A single arginine gave this site much of its character: exposed on a loop, positively charged, with a leucine beside it and an acidic strand residue nearby. Any binder landing there had to satisfy charge and grease at close quarters. The target was a VOC family protein from Actinomycetota, and the binder was a nanobody, a single antibody domain that makes contact mainly through three loops, CDR1, CDR2 and CDR3.

Target sequence: MAIHHLQLWVPDLVRAEESWGWLLDRLGFTLARRWDDGLVWRKDGTGIVIEASPDMVPGMLHSRLRPGLNHVAFHVDGPDEVAAIVLEAADHGWAALPGDDRHPLPSDTSVAYLEDRDGFEVELIAPTDG

Starting nanobody sequence: QVQLVETGGGLVQAGGSLRLSCAASGNIANSKELGWYRQAPGKQRELVAAILRLGTTGYADSVQGRFTISRDNAKNAVYLQMNSLTPEDTAVYFCNAIPDPSVPTRRYAQYWGQGTQVTVSS

Predicted structure:
Amino acid sequence: MAIHHLQLWVPDLVRAEESWGWLLDRLGFTLARRWDDGLVWRKDGTGIVIEASPDMVPGMLHSRLRPGLNHVAFHVDGPDEVAAIVLEAADHGWAALPGDDRHPLPSDTSVAYLEDRDGFEVELIAPTDG
Amino acid sequence: QVQLVETGGGLVQAGGSLRLSCAASGNIANSKELGWYRQAPGKQRELVAAILRLGTTGYADSVQGRFTISRDNAKNAVYLQMNSLTPEDTAVYFCNAIPDPSVPTRRYAQYWGQGTQVTVSS
């Protein structure tokens, strides 16, 4: 594993737990730690930290169009599971974005993009077994 | 193509209110972000307020609690209600939209209005 963890600062921990918590659990992460300002999910030694830090500049929104994080991509086993996650995600604070699995990546890859209530974008990427 | 036109600017006394409107010529209902920026003379353009796809709003610290962004998808418009204005709010205010692309792509374009002047006198 190349990445020990990724830490995301979010404006509202309750809202982020509804979106990120559902997604990470659906992707096989397990909630590993909780404290007043944050949560950690882990899978295969990699951690995703979601934190509403008291050090964060209040009122600002994340934007993938500013220098910083554009998106995070997660491995998914296959195209059917990508499609299932996308359908389920709408009930958990995620919207599907344009640029579905017809993305200009190689034809042996299936992708989808989701955006949560706070503008964080995730990519779900799977081999098509081809 | 999206064209944005701001209205509602003008001269107002400190403590007063204004409501800015931004009408769009193209569909902005499925925008990743709609926002208001402002630029005072000699300063960089700064974000004032934004509203995201699913309705989450954000505000600059200097306007939090005084300004409210909203949108009306039926009228294809975005608004900024500005209350308790101070001379430090004097600036040209710009509407910004980041609509979904019309074709399957991840390339977003930003569209800007020409701006409307807000002047707050003491």
């Amino acid at each position: 594993m190349a990445i020990h963890h990724l830490q995301l600062w979010v404006p509202d921990l309750v809202r982020a737990e509804e979106s990120w918590g559902w997604l990470l659990d659906r992707l096989g992460f397990t909630l590993a730690r909780r404290w007043d300002d944050g949560l950690v999910w882990r899978k295969d030694g990699t951690g995703i930290v979601i934190e509403a830090s008291p050090d964060m500049v209040p009122g600002m929104l994340h934007s993938r169009l500013r220098p910083g994080l554009n998106h995070v991509a997660f491995h998914v086993d296959g195209p059917d599971e990508v499609a299932a996650i996308v359908l389920e995600a709408a009930d958990h604070g995620w919207a599907a974005l344009p640029g579905d699995d017809r993305h200009p990546l190689p034809s042996d890859t299936s992708v989808a993009y989701l955006e949560d209530r706070d503008g964080f974008e995730v990519e779900l990427i799977a081999p098509t077994d081809g | 193509q999206v064209q944005l036109v701001e209205t509602g600017g003008g001269l107002v006394q400190a403590g007063g209110s204004l409501r800015l409107s931004c009408a769009a010529s193209g569909n902005i209902a499925n925008s990743k972000e709609l926002g208001w920026y402002r630029q005072a003379p000699g300063k960089q353009r700064e974000l004032v307020a934004a509203i995201l796809r699913l309705g989450t709003t954000g505000y600059a610290d200097s306007v939090q609690g005084r300004f409210t962004i909203s949108r009306d998808n039926a009228k294809n418009a975005v608004y900024l209600q500005m209350n308790s204005l101070t001379p430090e709010d004097t600036a040209v205010y710009f509407c910004n939209a980041i609509p979904d692309p019309s074709v399957p792509t991840r390339r977003y374009a930003q569209y800007w209005g020409q701006g409307t002047q807000v002047t707050v006198s003491s």

Residues were numbered sequentially along each chain, not by an antibody scheme. Every effect reported here rests on how a structure prediction model scored the interface; the structures were computed too, and nothing was measured.

The arginine was R64 of the target, its neighbour L65, and the acidic residue E115. In the starting model, binder K32 in CDR1 lay against R64 and formed a salt bridge with E115. In CDR2, R53 also paired with E115, L54 packed against A95 and R117, and T56 hydrogen-bonded to the backbone of R117. In CDR3, I98 touched L65, D100 and P101 covered P98, R106 paired with E121, and Y108 lay on R64. This design was the first incumbent.

## Candidate 1: P101V and P104S

The first candidate carried two CDR3 mutations, P101V and P104S. For this variant, the predicted binding affinity declined, and the incumbent stayed in place. In the incumbent, P101 packed against target P98; V101 made no lasting contact. Residue 104 was marginal either way, grazing target G99 as proline and target D100 as serine. Elsewhere, Y108 gained a hydrogen bond to R64 and contact with L65, but R106 lost its salt bridge with E121 and its packing on Y113. The lost charge pair may have outweighed the gains, though neither mutation could be blamed alone.

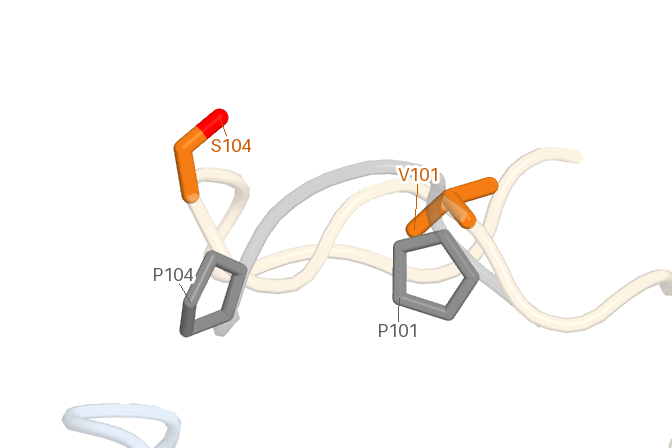
P101V and P104S, with the old binder laid onto the new pose, old side chains in gray and new ones in orange; no target residue was close enough to be drawn in blue. Dashes in these pictures mark polar contacts in a single prediction; only those that persist from model to model count as bonds in the text.

## Candidate 2: K32L and Q110E

The next candidate combined K32L in CDR1 with Q110E late in CDR3. It probably bound more strongly than the incumbent, by prediction, and became the new incumbent. K32 had sat close to R64, a like charge, while pairing with E115. L32 gave up that pair and packed on L65 instead. Residue 110 had no steady target contact before or after. The whole pose shifted: binder D100 left P98 and formed salt bridges with R64 and R102, while R53 kept E115 but came near R64. A plausible inference is that an oily side chain suited L65 better than a lysine suited the neighbourhood of R64. The contribution of Q110E remained unknown.

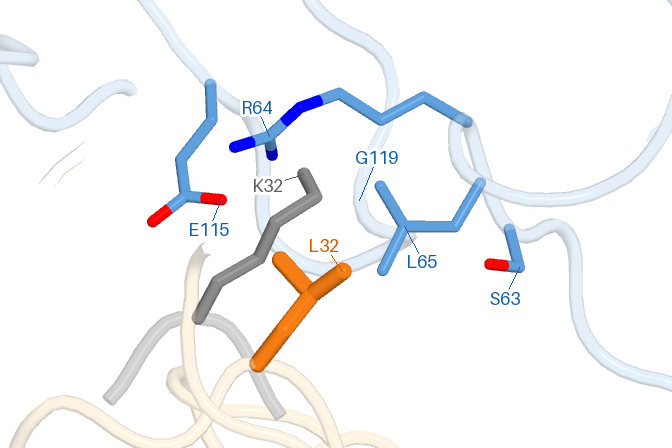
K32L, with target residues S63, R64, L65, E115 and G119.

## Candidate 3: L32F and I98M

This candidate placed a larger aromatic in CDR1, L32F, and a longer, flexible side chain in CDR3, I98M. In this variant, recognition of the target was predicted to be poorer than in the incumbent, which was retained. L32 had packed on L65 alone; F32 spread over S63, R64, L65 and G119. I98 had only grazed L65, whereas M98 packed on it. Yet Y108 lost its own contact with L65. Perhaps the bulkier side chains crowded it out, a reminder that more contact at one position can cost contact at another.

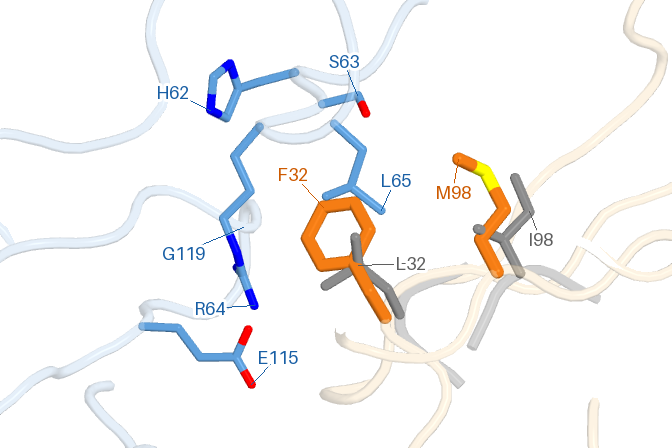
L32F and I98M, with target residues H62, S63, R64, L65, E115 and G119.

## Candidate 4: D100G and Y108N

Both mutations here fell in CDR3: D100G removed a side chain, and Y108N replaced an aromatic with a small polar group. For this variant, the predicted binding affinity declined sharply, and the incumbent was kept. D100 had bridged to both R64 and R102; G100 had nothing to offer them. Y108 had packed on L65, and N108 made no steady contact. The pose shifted, with L32 moving onto R64, I98 onto L65 and P101 from L65 to L97. The likely reason was the loss of a negative charge facing two arginines, together with the loss of an aromatic on L65. The two effects could not be separated.

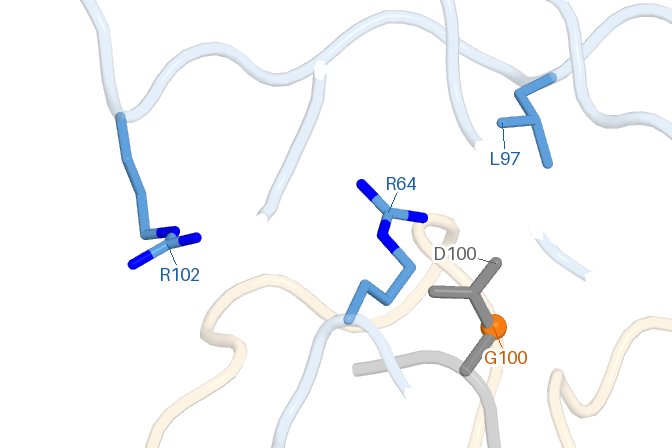
D100G, with target residues R64, L97 and R102.

## Candidate 5: A50S and T56V

Two small changes in CDR2 followed, A50S and T56V. This variant probably bound about as strongly as the incumbent, by prediction, and was not carried forward. Residue 50 grazed L61 both as alanine and as serine. T56 had hydrogen-bonded to the backbone of R117; V56 lost that bond but packed on R15 and R117. One inference is that the new packing roughly paid for the lost hydrogen bond.

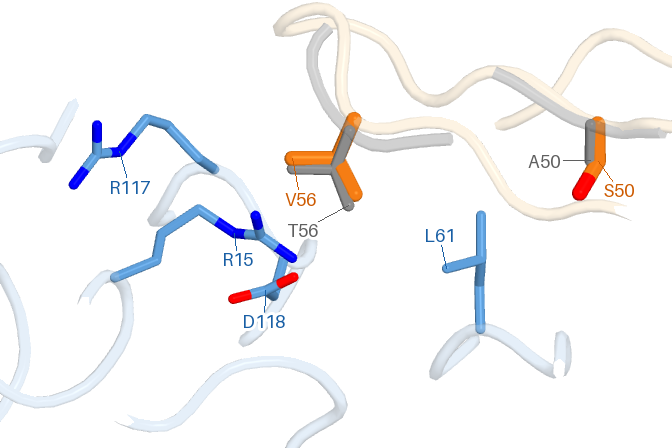
T56V and A50S, with target residues R15, L61, R117 and D118.

## Candidate 6: T56H and V103M

Here CDR2 received T56H and CDR3 received V103M. In this variant, recognition of the target was predicted to be poorer than in the incumbent, which stayed. H56 gave up the hydrogen bond to the backbone of R117 but gained one to R15, and it packed on R15 and R117. M103 packed on target D101, where V103 had made no steady contact. On contacts alone this looked like a gain. One possible cost was that binder D100 now lay near E115, where two negative charges would repel.

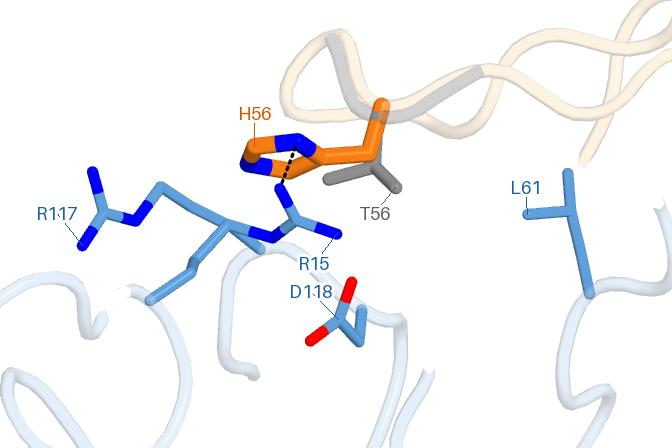
T56H, with target residues R15, L61, R117 and D118.

## Candidate 7: G58V and S102T

This candidate paired G58V in CDR2 with S102T in CDR3. For this variant, the predicted binding affinity declined, and the incumbent held its place. G58 had skimmed G59 and L61 of the target; V58 packed on both. S102 had hydrogen-bonded to target R102, and T102 had no steady contact. L32 gained packing on R64, T56 a hydrogen bond to D118, and V103 packing on target D101. Threonine keeps the hydroxyl of serine, so its extra bulk may have disturbed the bond to R102. The share owed to G58V could not be told.

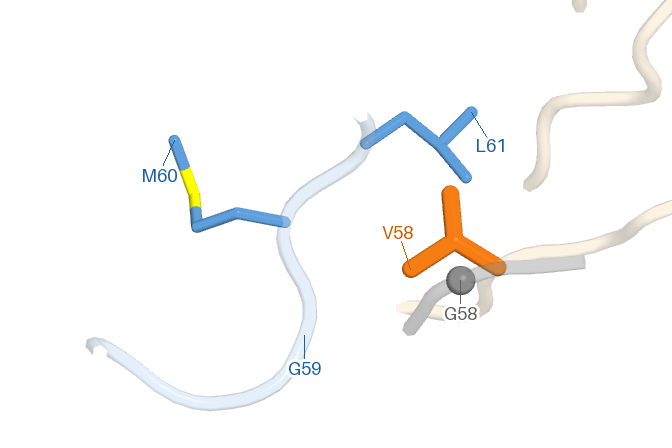
G58V, with target residues G59, M60 and L61.

## Candidate 8: L54E and T56D

Two acids entered CDR2 together, L54E and T56D. This variant probably bound much less strongly than the incumbent, by prediction, and was set aside. L54 had packed on A95, E115, D116 and R117, while T56 held the backbone of R117. For the new residues the model gave no placement reliable enough to read contacts from. The simplest inference is charge: an acid at position 54 would have faced E115 and D116, both acids themselves.

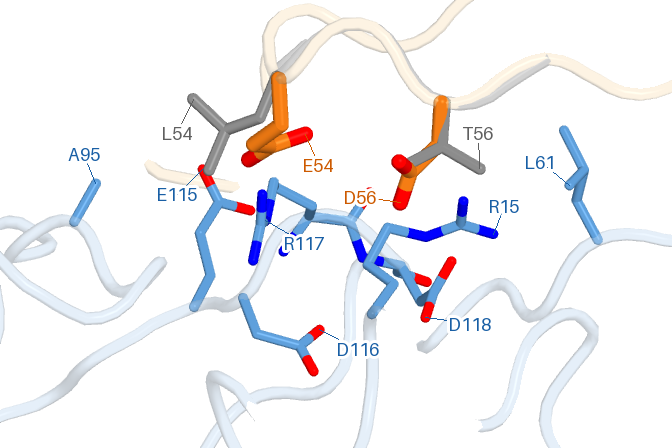
L54E and T56D, laid onto the earlier design's pose, with target residues R15, L61, A95, E115, D116, R117 and D118.

## Candidate 9: T56D and D100S

T56D appeared again, this time with D100S in CDR3. In this variant, recognition of the target was predicted to be far poorer than in the incumbent, which remained. The incumbent's T56 bonded to the backbone of R117, and its D100 bridged to R64 and R102. Neither replacement could be placed with confidence. Serine carries no charge, so it could not have replaced the salt bridges, which may explain part of the loss. How much T56D added was unclear.

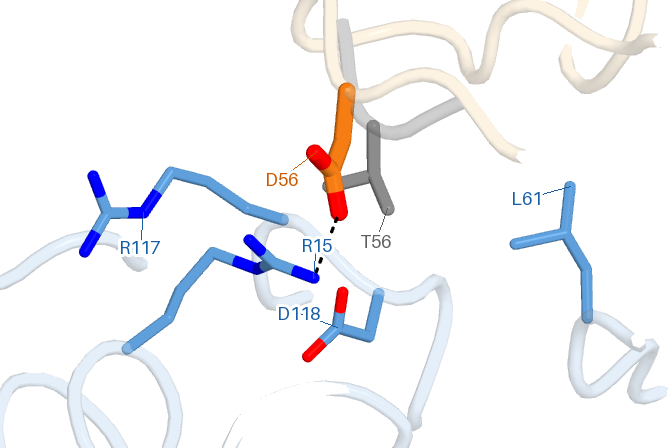
T56D, with target residues R15, L61, R117 and D118.

## Candidate 10: G58R and P101L

This candidate put a long, charged side chain in CDR2, G58R, and a leucine in CDR3, P101L. For this variant, the predicted binding affinity declined sharply, and the incumbent was kept. R58 packed on M60 and L61, where G58 had only skimmed G59 and L61. L101 packed on L65, just as P101 had. These contacts did not explain so large a drop. Arginine's bulk in place of glycine might have strained the fit, but that is only a guess.

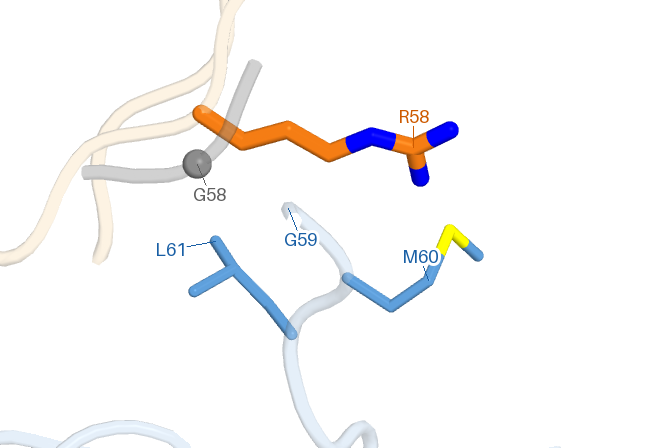
G58R, with target residues G59, M60 and L61.

## Candidate 11: A50W and I98V

A50W put the largest natural side chain into CDR2, and I98V trimmed a CDR3 residue slightly. This variant probably bound much less strongly than the incumbent, by prediction, and went no further. A50 had lightly touched L61, and I98 had lightly touched L65. The predicted pose was too uncertain to say what W50 or V98 contacted. Size offers the likeliest inference: tryptophan may have been too large for a place where alanine already sat close to the target.

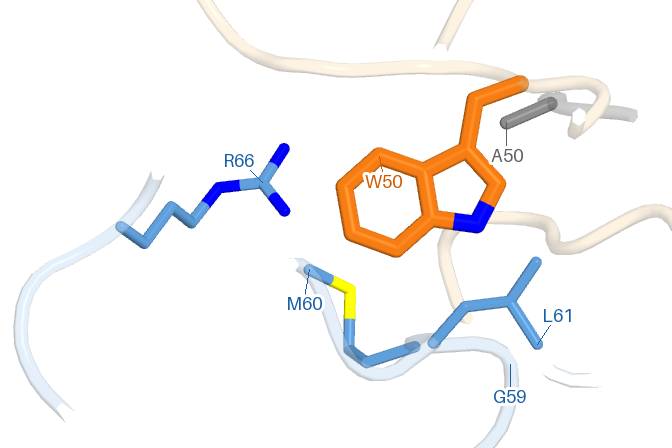
A50W, with target residues G59, M60, L61 and R66.

## Candidate 12: A29S and P104S

Two serines came next, A29S in CDR1 and P104S in CDR3. In this variant, recognition of the target was predicted to be improved over the incumbent, and it became the new incumbent. Neither position had a steady target contact before or after. The one recorded change was a loss, D100's salt bridge with R64. The contacts therefore did not explain the gain. P104S had also been part of the first candidate, but with a different partner and in a different starting pose, so its own effect stayed open.

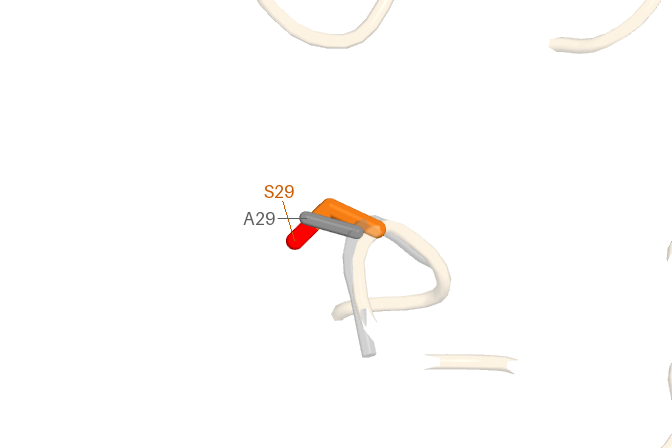
A29S, with no target residue close enough to be drawn.

## Candidate 13: L32Y and P101V

On the new incumbent, L32Y changed CDR1 and P101V changed CDR3. For this variant, the predicted binding affinity declined, and the incumbent stayed. L32 had packed on L65. Y32 packed on S63, R64 and L65 and hydrogen-bonded to the backbone of H62 and R64. P101 had also packed on L65, but V101 merely brushed L65 and R102. R53 gained packing on E115, D100 regained its salt bridge with R64, and V103 formed a backbone-to-backbone hydrogen bond with target D101. Despite these gains the prediction was worse; the weaker hold of residue 101 on L65 may have contributed.

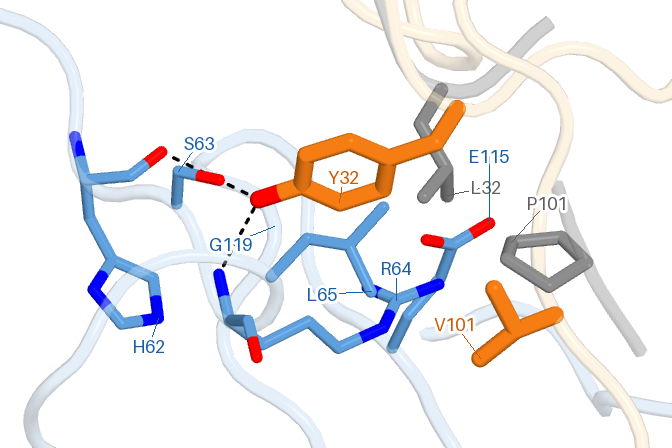
L32Y and P101V, with target residues H62, S63, R64, L65, E115 and G119.

## Candidate 14: L32K and P101V

P101V returned with a different CDR1 partner, L32K. This variant probably bound less strongly than the incumbent, by prediction, and was not adopted. K32 hydrogen-bonded to S63 and packed on R64 and L65, where L32 had packed on L65 alone. V101 again only brushed L65 and R102. D100 regained its salt bridge with R64, and S102 contacted target D101, but L54 lost its packing on E115. A lysine beside R64 sets like charges together, a probable cost that the added contacts did not repay.

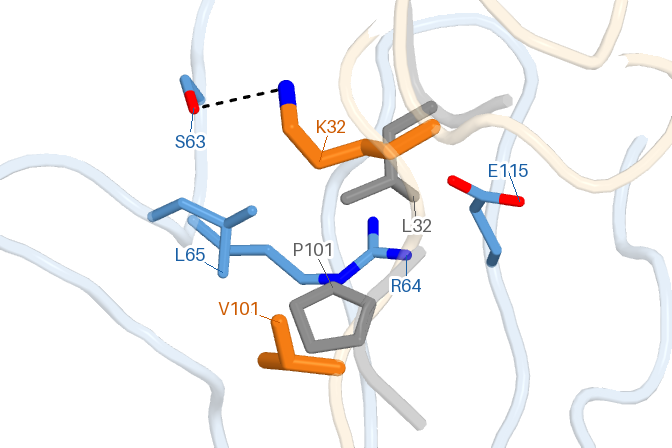
L32K and P101V, with target residues S63, R64, L65 and E115.

## Candidate 15: R53Y and Y59T

Both mutations lay in CDR2, R53Y and Y59T. In this variant, recognition of the target was predicted to be far poorer than in the incumbent, which was retained. R53 had formed a salt bridge with E115 while tolerating R64 nearby, and Y59 had only a slight contact with target G59. Neither new side chain was placed reliably. Tyrosine has no positive charge to pair with E115, which is the likeliest reason, though Y59T may have added to the loss.

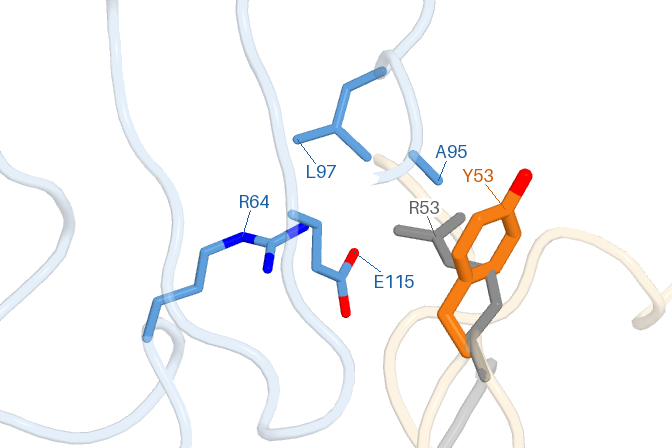
R53Y, with target residues R64, A95, L97 and E115.

## Candidate 16: R53Y and G58R

R53Y was tried with another CDR2 partner, G58R. For this variant, the predicted binding affinity declined sharply, and the incumbent stood. R53's salt bridge with E115 was again at stake, and G58 had only skimmed G59 and L61. The model offered no dependable position for either replacement. Losing the positive charge opposite E115 fits this result as it fits the previous one, but G58R had also accompanied an earlier sharp decline, so the blame could not be divided.

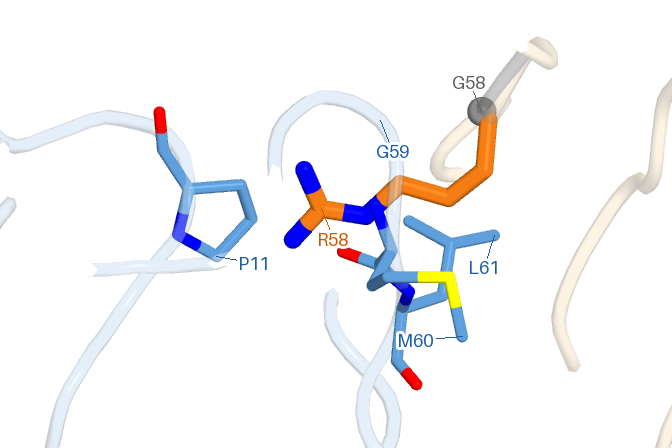
G58R, laid onto the earlier design's pose, with target residues P11, G59, M60 and L61.

## The final design

The overall best was the design adopted at candidate 12, carrying K32L, Q110E, A29S and P104S. It was predicted to bind far better than the starting nanobody, with moderate confidence in its interface.

Final nanobody sequence: QVQLVETGGGLVQAGGSLRLSCAASGNISNSLELGWYRQAPGKQRELVAAILRLGTTGYADSVQGRFTISRDNAKNAVYLQMNSLTPEDTAVYFCNAIPDPSVSTRRYAEYWGQGTQVTVSS

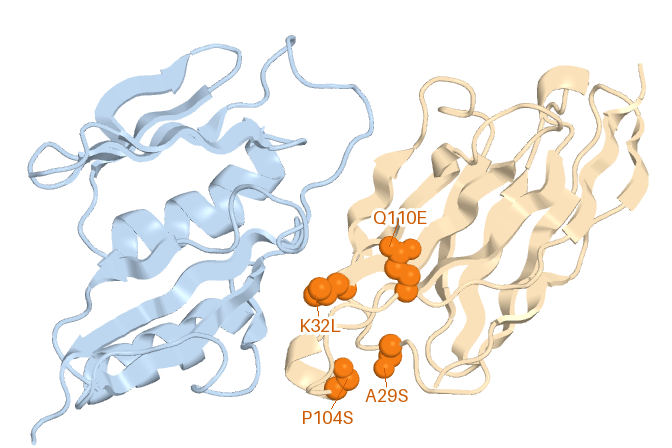
The whole final complex, with the target in pale blue, the binder in pale orange, and the side chains that differ from the start as orange spheres.

## What this target wants from a binder

The predictions favored an oily patch on L65, built from L32, P101 and Y108. At position 32, leucine was the preferred choice; phenylalanine, tyrosine and lysine all touched more of the target and still came with poorer predictions, always beside a second mutation. Proline at 101 looked worth keeping, since valine and leucine both appeared only in weaker candidates.

In CDR2, the predictions favored a positive charge at 53 to meet E115, and an oily residue at 54, beside E115 and D116. Position 56 seemed to accept threonine or valine, while histidine and aspartate appeared only in weaker variants. Small residues suited 50 and 58: serine at 50 was tolerated, but tryptophan there, and valine or arginine at 58, accompanied losses.

In CDR3, an acid at 100 seemed valuable near R64 and R102, even though its salt bridges came and went between models; both variants lacking it fell sharply. Serine at 102, bonded to R102, was also worth keeping.

The things to avoid were extra positive charge beside R64, acids near E115 and D116, and bulk where the loop already ran close to the target. Two caveats remain. Mutations always came in pairs, so most of these lessons are shared between partners. And part of the predicted gain came with A29S and P104S, which touched nothing, so counting contacts is not enough to judge a design.